Researcher: The target is a WXG100 family type VII secretion target from Bacillaceae: MSNIRLNPDELEGYAANYSRKAEDINGTIVELTQLTTNLGDLWEGEAFQAFFDQFEELKPSFLSMVELLQKIDQQLVSTAGALRDADTNVAGQIRA

The starting nanobody, numbered sequentially along its chain, is: EVQLVESGGGLVQAGGSLRLSCVASGITESPDYMAWYRQPPGNERDWVATIFGTRTRYADSVKGRFTVSRDNAKNTLYLQMNSLEPEDTATYYCWDLEHQIWGQGTLVTVSS

Predicted starting complex, target first:
Amino acid sequence: MSNIRLNPDELEGYAANYSRKAEDINGTIVELTQLTTNLGDLWEGEAFQAFFDQFEELKPSFLSMVELLQKIDQQLVSTAGALRDADTNVAGQIRA
Amino acid sequence: EVQLVESGGGLVQAGGSLRLSCVASGITESPDYMAWYRQPPGNERDWVATIFGTRTRYADSVKGRFTVSRDNAKNTLYLQMNSLEPEDTATYYCWDLEHQIWGQGTLVTVSS
């Protein structure tokens, strides 16, 4: 007996990994935001203000990366479902 | 369970004013850091203003025209927008650092 290369369960495993990476990146953004606001209590001046503003301006881009990873998760789950549906079809043979 | 609901958007003429609200529900503790972002039609989200503790910061494009404030008793973040311009047209979102969530947005349209 042989296994097919595109196993729906394996695709869902990859989806979970992307979801975990999205959570890790989002957590890092949150931690850096908190660290930066706390630093503002210790460091005042134009250099800190410029750094803070720069970080705030970049943050939406990193949050967009988190959203992309979540979207990849959703696409992998959807593909796994489509492969399972194809297996239950009348022509129910696994495609190579 | 934690939700942010923005309101106060609408159609306004250039030079006009609006006050946006962001009400937080399901929160057990008022966040120290909250921010406003906006997404112009067909574009990415941009930073507008941030409040943390008693401090506020603003993007250059809104400085002097917009004021962020909050009422911790009501768990509400405000954005007072004055001297509105057509380029301010966007969906405005609030963001809560502690729970890492966005609101659903409120549309502001500024006509000339």

Modeller: All structures and binding effects here come from computation, not measurement.

Researcher: The binder's Tyr33, in CDR1, rests against target Thr33, Thr37 and Glu56 and hydrogen-bonds to Glu56 and Lys59. Is predicted binding up, down or flat after Y33M?

Modeller: Sharply down, with no reliable pose. Methionine lacks both the ring and the hydroxyl, so it probably gives up packing and hydrogen bonds together.

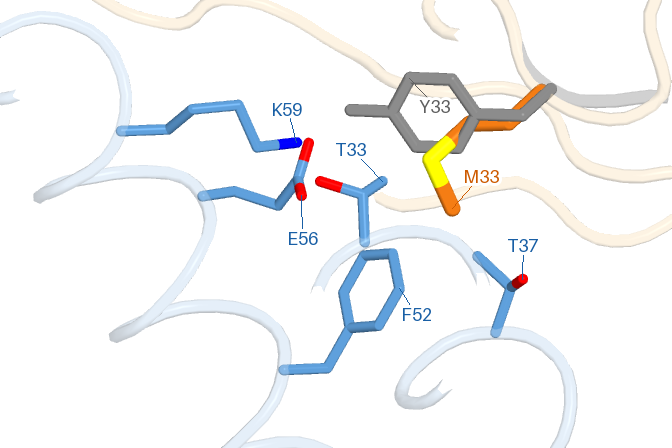
Y33M overlaid on the earlier pose near target Thr33, Thr37, Glu56 and Lys59, with the old side chain gray, the new one orange and target residues blue. The close-ups each come from a single predicted structure, whose polar contacts are dashed; only those that persist from model to model count as bonds in the text.

Researcher: Thr50 in CDR2 touches target Phe52 and hydrogen-bonds to Glu56. Does T50N impair binding?

Modeller: Yes, predicted binding is impaired. The pose is uncertain, but the longer asparagine may not reproduce threonine's compact pairing of methyl and hydroxyl.

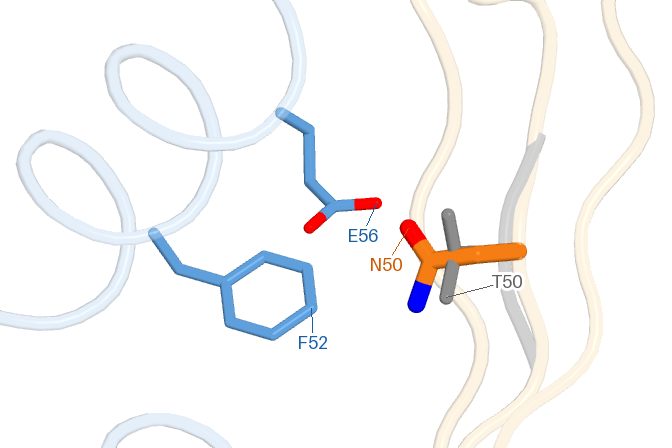
T50N overlaid on the earlier pose, beside target Phe52 and Glu56.

Researcher: Should Y33Q be avoided? It replaces the tyrosine that bonds to target Glu56 and Lys59.

Modeller: Yes, predicted binding drops steeply, and no clear pose emerges. Glutamine can form hydrogen bonds, which suggests that the ring's shape and reach matter too.

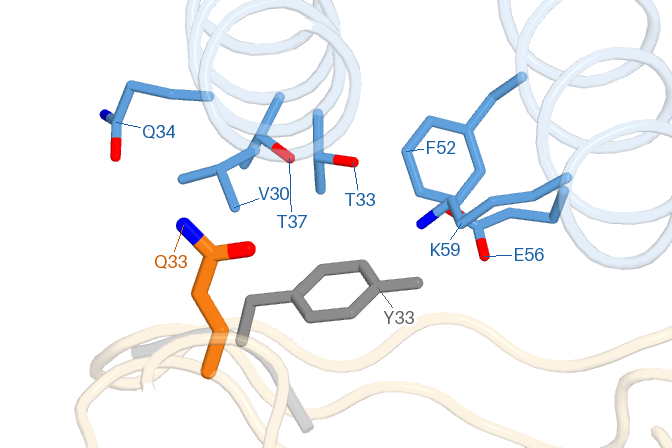
Y33Q among target Thr33, Thr37, Glu56 and Lys59.

Researcher: Arg57 in CDR2 forms a salt bridge with target Asp53, hydrogen-bonds to Gln49 and touches Phe52. Leu97 in CDR3 meets target Val30 and Thr33. Which way does R57K+L97I move binding?

Modeller: Far down in the prediction, without a dependable pose. Charge and hydrophobicity are preserved, so shape may be the problem, though neither substitution can be singled out.

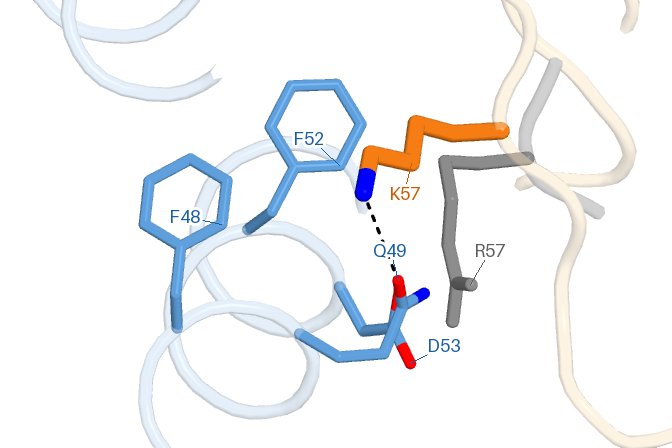
R57K beside target Gln49, Phe52 and Asp53.

Researcher: Asp32 in CDR1 has no lasting target contact. Does D32S impair binding?

Modeller: Yes, modelled binding suffers greatly, and the pose is unresolved. Contacts don't explain this; the aspartate might support the loop carrying Tyr33.

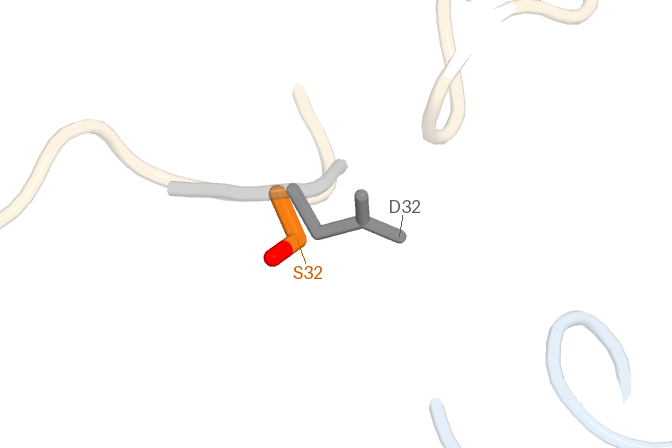
D32S overlaid on the earlier pose, with no target residue close enough to draw.

Researcher: The binder's Phe52, in CDR2, lies against Thr37 and the target's own Phe52. Gln100 in CDR3 hydrogen-bonds to target Asn26 and touches Val30. Should F52L+Q100L be avoided?

Modeller: Yes, expected binding falls heavily, with no trustworthy pose. Losing either the ring or the amide could contribute.

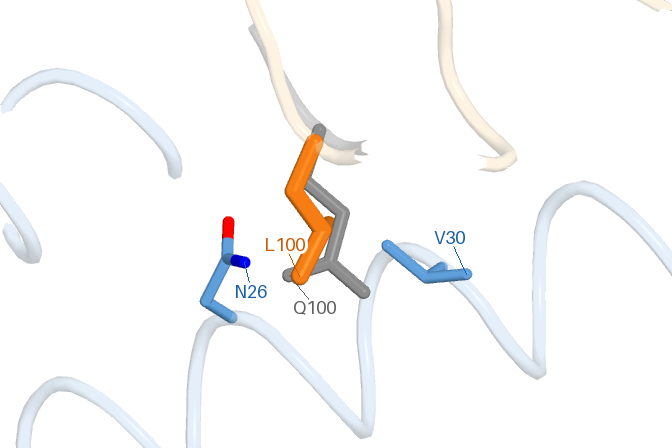
Q100L overlaid on the earlier pose, near target Asn26 and Val30.

Researcher: And F52L alone, replacing the ring against target Thr37 and Phe52: up, down or flat?

Modeller: Predicted binding is down, again without a clear pose. Leucine probably fits this patch less well than an aromatic ring. The double mutant fell further, suggesting that Q100L added its own cost.

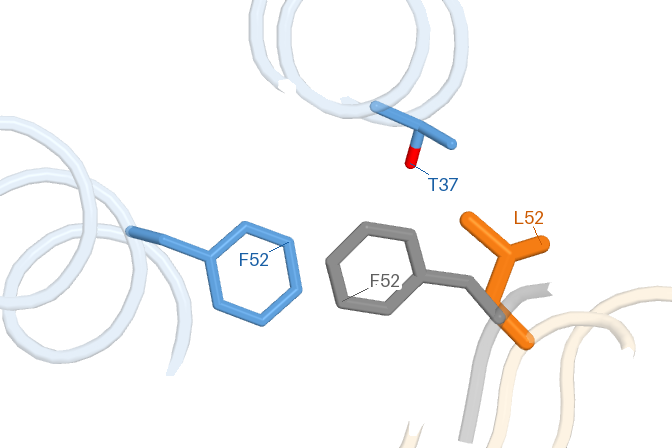
F52L beside target Thr37 and Phe52.

Researcher: Does L97Y, at the leucine touching target Val30 and Thr33, impair binding?

Modeller: Yes, the predicted loss is large. No pose is convincing, but tyrosine may be too bulky or polar for this spot on the helix.

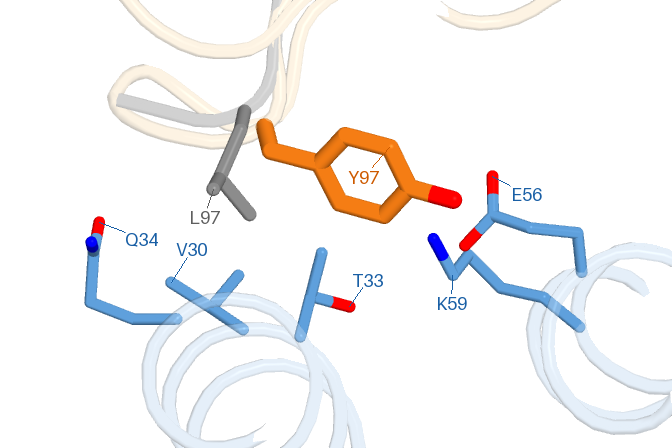
L97Y overlaid on the earlier pose, near target Val30, Thr33 and Gln34.

Researcher: F52L+L97W changes the residues facing target Thr37 and Phe52, and Val30 and Thr33. Should it be avoided?

Modeller: Yes, computed binding plunges and the pose is uncertain. The loss exceeds that of F52L alone, consistent with limited room at position 97.

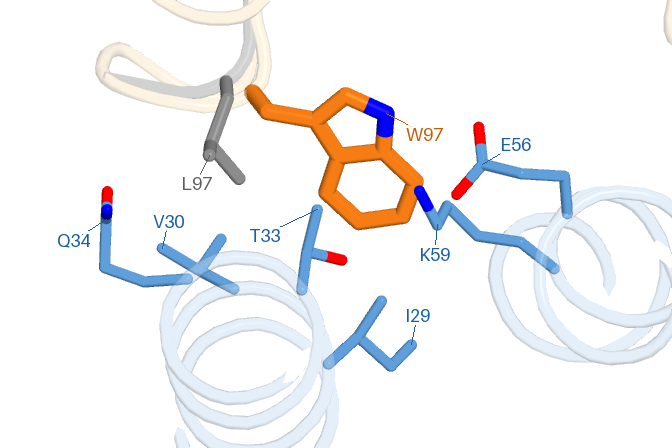
L97W overlaid on the earlier pose, near target Ile29, Val30 and Thr33.

Researcher: Arg55 in CDR2 hydrogen-bonds to the backbone of target Gly40, while binder Arg57 engages Gln49, Phe52 and Asp53, and binder Gln100 meets Asn26 and Val30. Where does R55Y+R57V+Q100K take binding?

Modeller: Far down, by prediction, with no settled pose. Removing both arginines' polar contacts is a plausible cause, but the three effects aren't separated.

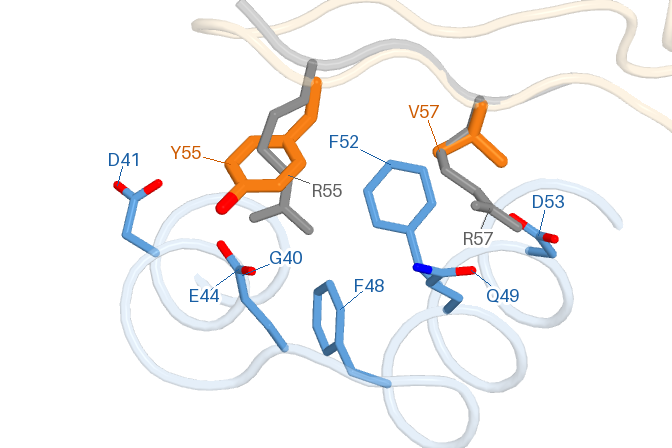
R55Y and R57V overlaid on the earlier pose, near target Gly40, Gln49, Phe52 and Asp53.

Researcher: F52Y+R55K alters the ring against target Thr37 and Phe52 and the arginine at target Gly40. Does it impair binding?

Modeller: No, it improves predicted binding, and this mutant replaces the starting design as the incumbent. Tyr52 keeps the ring's contacts. Lys55 keeps the backbone hydrogen bond and adds a salt bridge to target Asp41. That charge pairing may help, though either substitution could contribute.

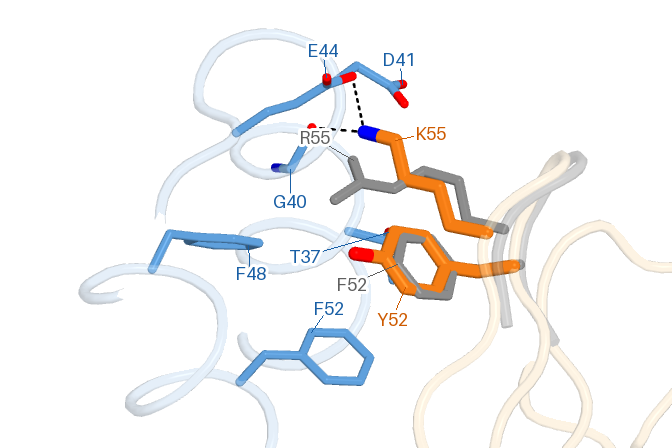
F52Y and R55K near target Thr37, Gly40, Asp41 and Phe52.

Researcher: On that incumbent, should Q100K be avoided? The glutamine bonds to target Asn26 and touches Val30.

Modeller: No, it boosts modelled binding and is carried forward. Lys100 only grazes Asn26, while the binder's framework Trp102 gains contact with target Glu67. The benefit may therefore be indirect, through how the loop sits.

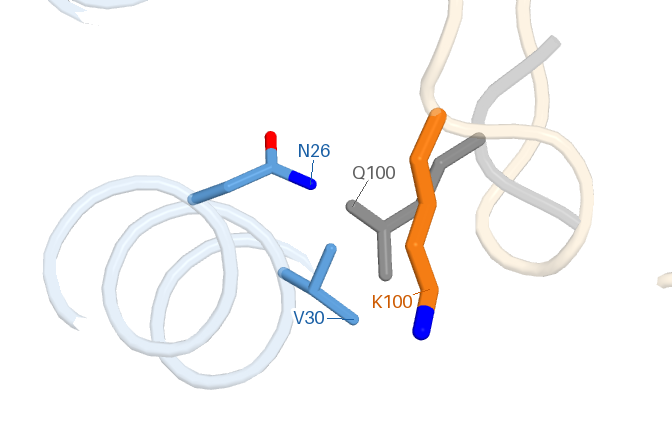
Q100K beside target Asn26 and Val30.

Researcher: Binder Tyr52 touches target Thr37 and Phe52, Lys55 holds target Gly40 and Asp41, and His99 in CDR3 has no stable partner. Up, down or flat after Y52F+K55R+H99N?

Modeller: Steeply down in the prediction, with no reliable pose. Undoing the earlier pair of substitutions probably costs something; the share due to H99N is unknown.

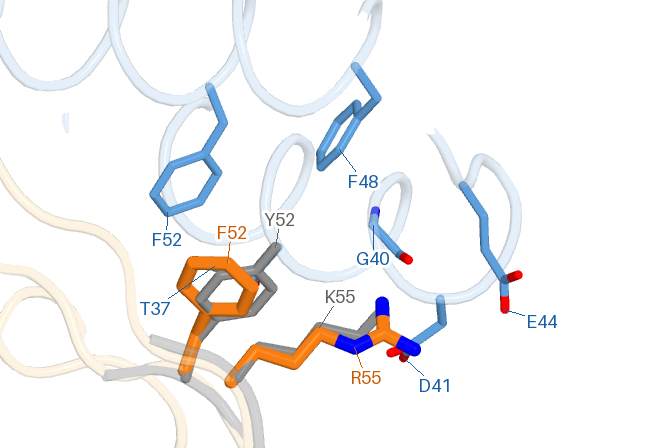
Y52F and K55R overlaid on the earlier pose, near target Thr37, Gly40, Asp41 and Phe52.

Researcher: Does Y52F+K100M impair binding? It replaces the tyrosine against target Thr37 and Phe52 and the lysine skimming Asn26.

Modeller: Yes, predicted binding is much weaker. The phenylalanine keeps the ring's contacts and Met100 lies against target Asn26 and Val30, but binder Trp102 loses Glu67. The added packing apparently fails to offset what is lost.

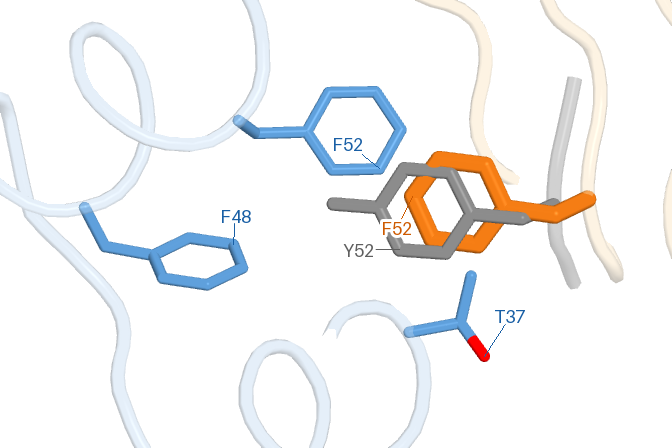
Y52F near target Thr37, Phe48 and Phe52.

Researcher: Should Y52F alone be avoided, at that same patch of target Thr37 and Phe52?

Modeller: In this incumbent, yes: expected binding drops sharply. The ring keeps its partners, yet binder Trp102 loses packing and a hydrogen bond with target Glu67. The hydroxyl seems to matter here, perhaps for how the whole binder sits, but its local contacts don't show why.

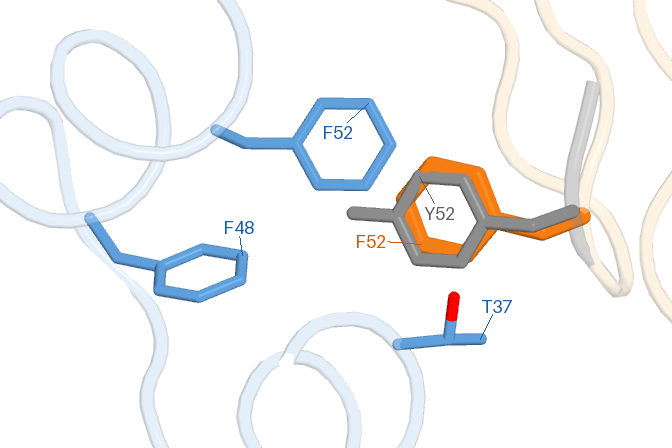
Y52F beside target Thr37, Phe48 and Phe52.

Researcher: Y52F+R57A changes that ring along with the arginine engaging target Gln49, Phe52 and Asp53. Does binding rise, fall or hold?

Modeller: It is predicted to fall a long way. The ring now touches only target Thr37, and Ala57 only target Phe52. Binder Lys63 picks up a salt bridge to Asp53, while Trp102 loses target Glu67. Since Y52F alone is already costly, alanine's share is unclear.

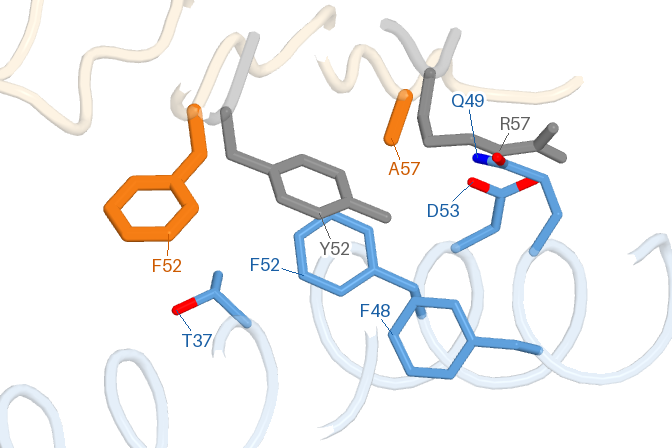
Y52F and R57A near target Thr37, Gln49, Phe52 and Asp53.

Researcher: Binder Tyr52 meets target Thr37 and Phe52, Lys100 brushes target Asn26, and Ile101 in CDR3 has no persistent contact. Does Y52F+K100M+I101G impair binding?

Modeller: No, predicted binding improves, making this the incumbent. Met100 now nestles against target Ala22, Glu23, Asn26 and Gln70. The ring keeps its partners, though Lys55 loses its bridge to target Asp41. Gly101 makes no steady contact, yet it alone separates this mutant from Y52F+K100M. Glycine's flexible backbone probably lets the loop place methionine in a better site.

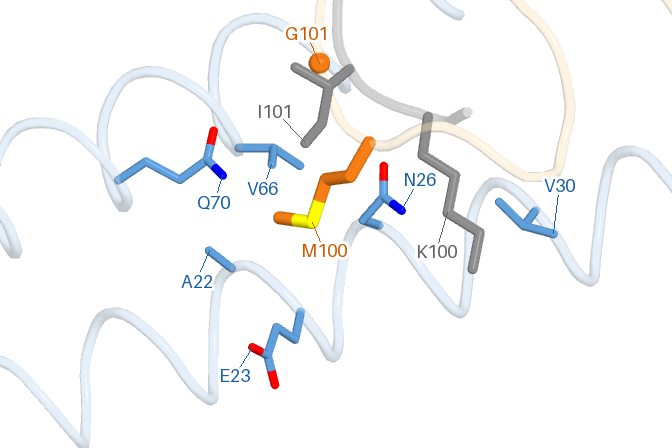
K100M and I101G near target Ala22, Glu23, Asn26 and Gln70.

Researcher: In CDR2, Lys55 bonds to target Gly40, Arg57 engages target Gln49, Phe52 and Asp53, and Tyr58 just reaches Asp53. Should K55P+R57I+Y58V be avoided?

Modeller: Yes, modelled binding drops greatly. Pro55 has no regular contact, Ile57 retains only packing with Gln49 and Phe52, and Val58 grazes Gln49. Binder Asp60 also ends up near target Asp53. Lost polar bonds and repulsion between like charges probably combine.

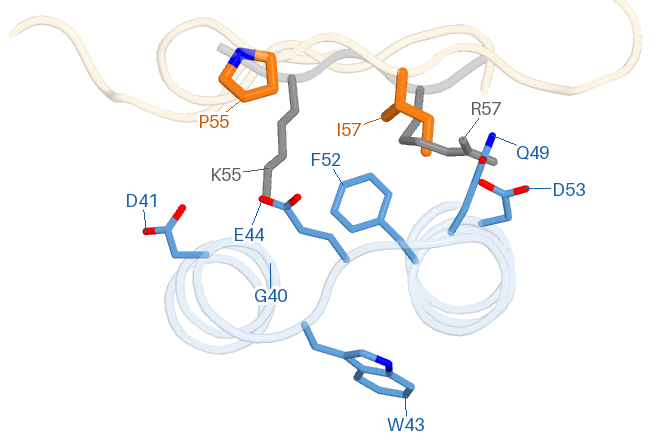
K55P and R57I near target Gly40, Gln49, Phe52 and Asp53.

Researcher: Which design is best overall?

Modeller: The one carrying R55K+Q100M+I101G relative to the start: EVQLVESGGGLVQAGGSLRLSCVASGITESPDYMAWYRQPPGNERDWVATIFGTKTRYADSVKGRFTVSRDNAKNTLYLQMNSLEPEDTATYYCWDLEHMGWGQGTLVTVSS

It is predicted to bind far better than the starting nanobody, with moderate confidence in the interface.

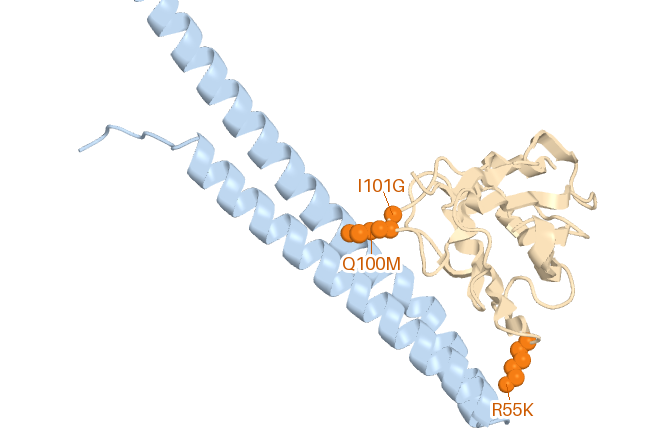
The whole final complex, with the target pale blue, the binder pale orange and the side chains changed by R55K+Q100M+I101G as orange spheres.

Researcher: What does this target want from a binder?

Modeller: The predictions favor close packing against its helices, supported by well-placed polar groups. Binder Tyr33 and the small Thr50 both hydrogen-bond to target Glu56. Position 52 wants an aromatic ring against target Thr37 and Phe52: tyrosine is preferred alongside Lys100, although the best design has phenylalanine. Binder Lys55 reaches the Gly40 backbone, and binder Arg57 pairs with Gln49 and Asp53.

In CDR3, they favor hydrophobic Trp95 and Leu97 around target Val30, and Met100 when Gly101 accompanies it. The framework contributes too, though it is never varied: Tyr37 and Trp47 sit around target Glu56, Arg45 pairs with target Glu67, and Trp102 rests on target Leu63 and Glu67.

The predictions argue against losing the ring at 33 or 52, asparagine at 50, large aromatics at 97, and serine in place of Asp32, despite its lack of contacts. Every mutant lacking Arg57 also fares much worse, though always with other substitutions present.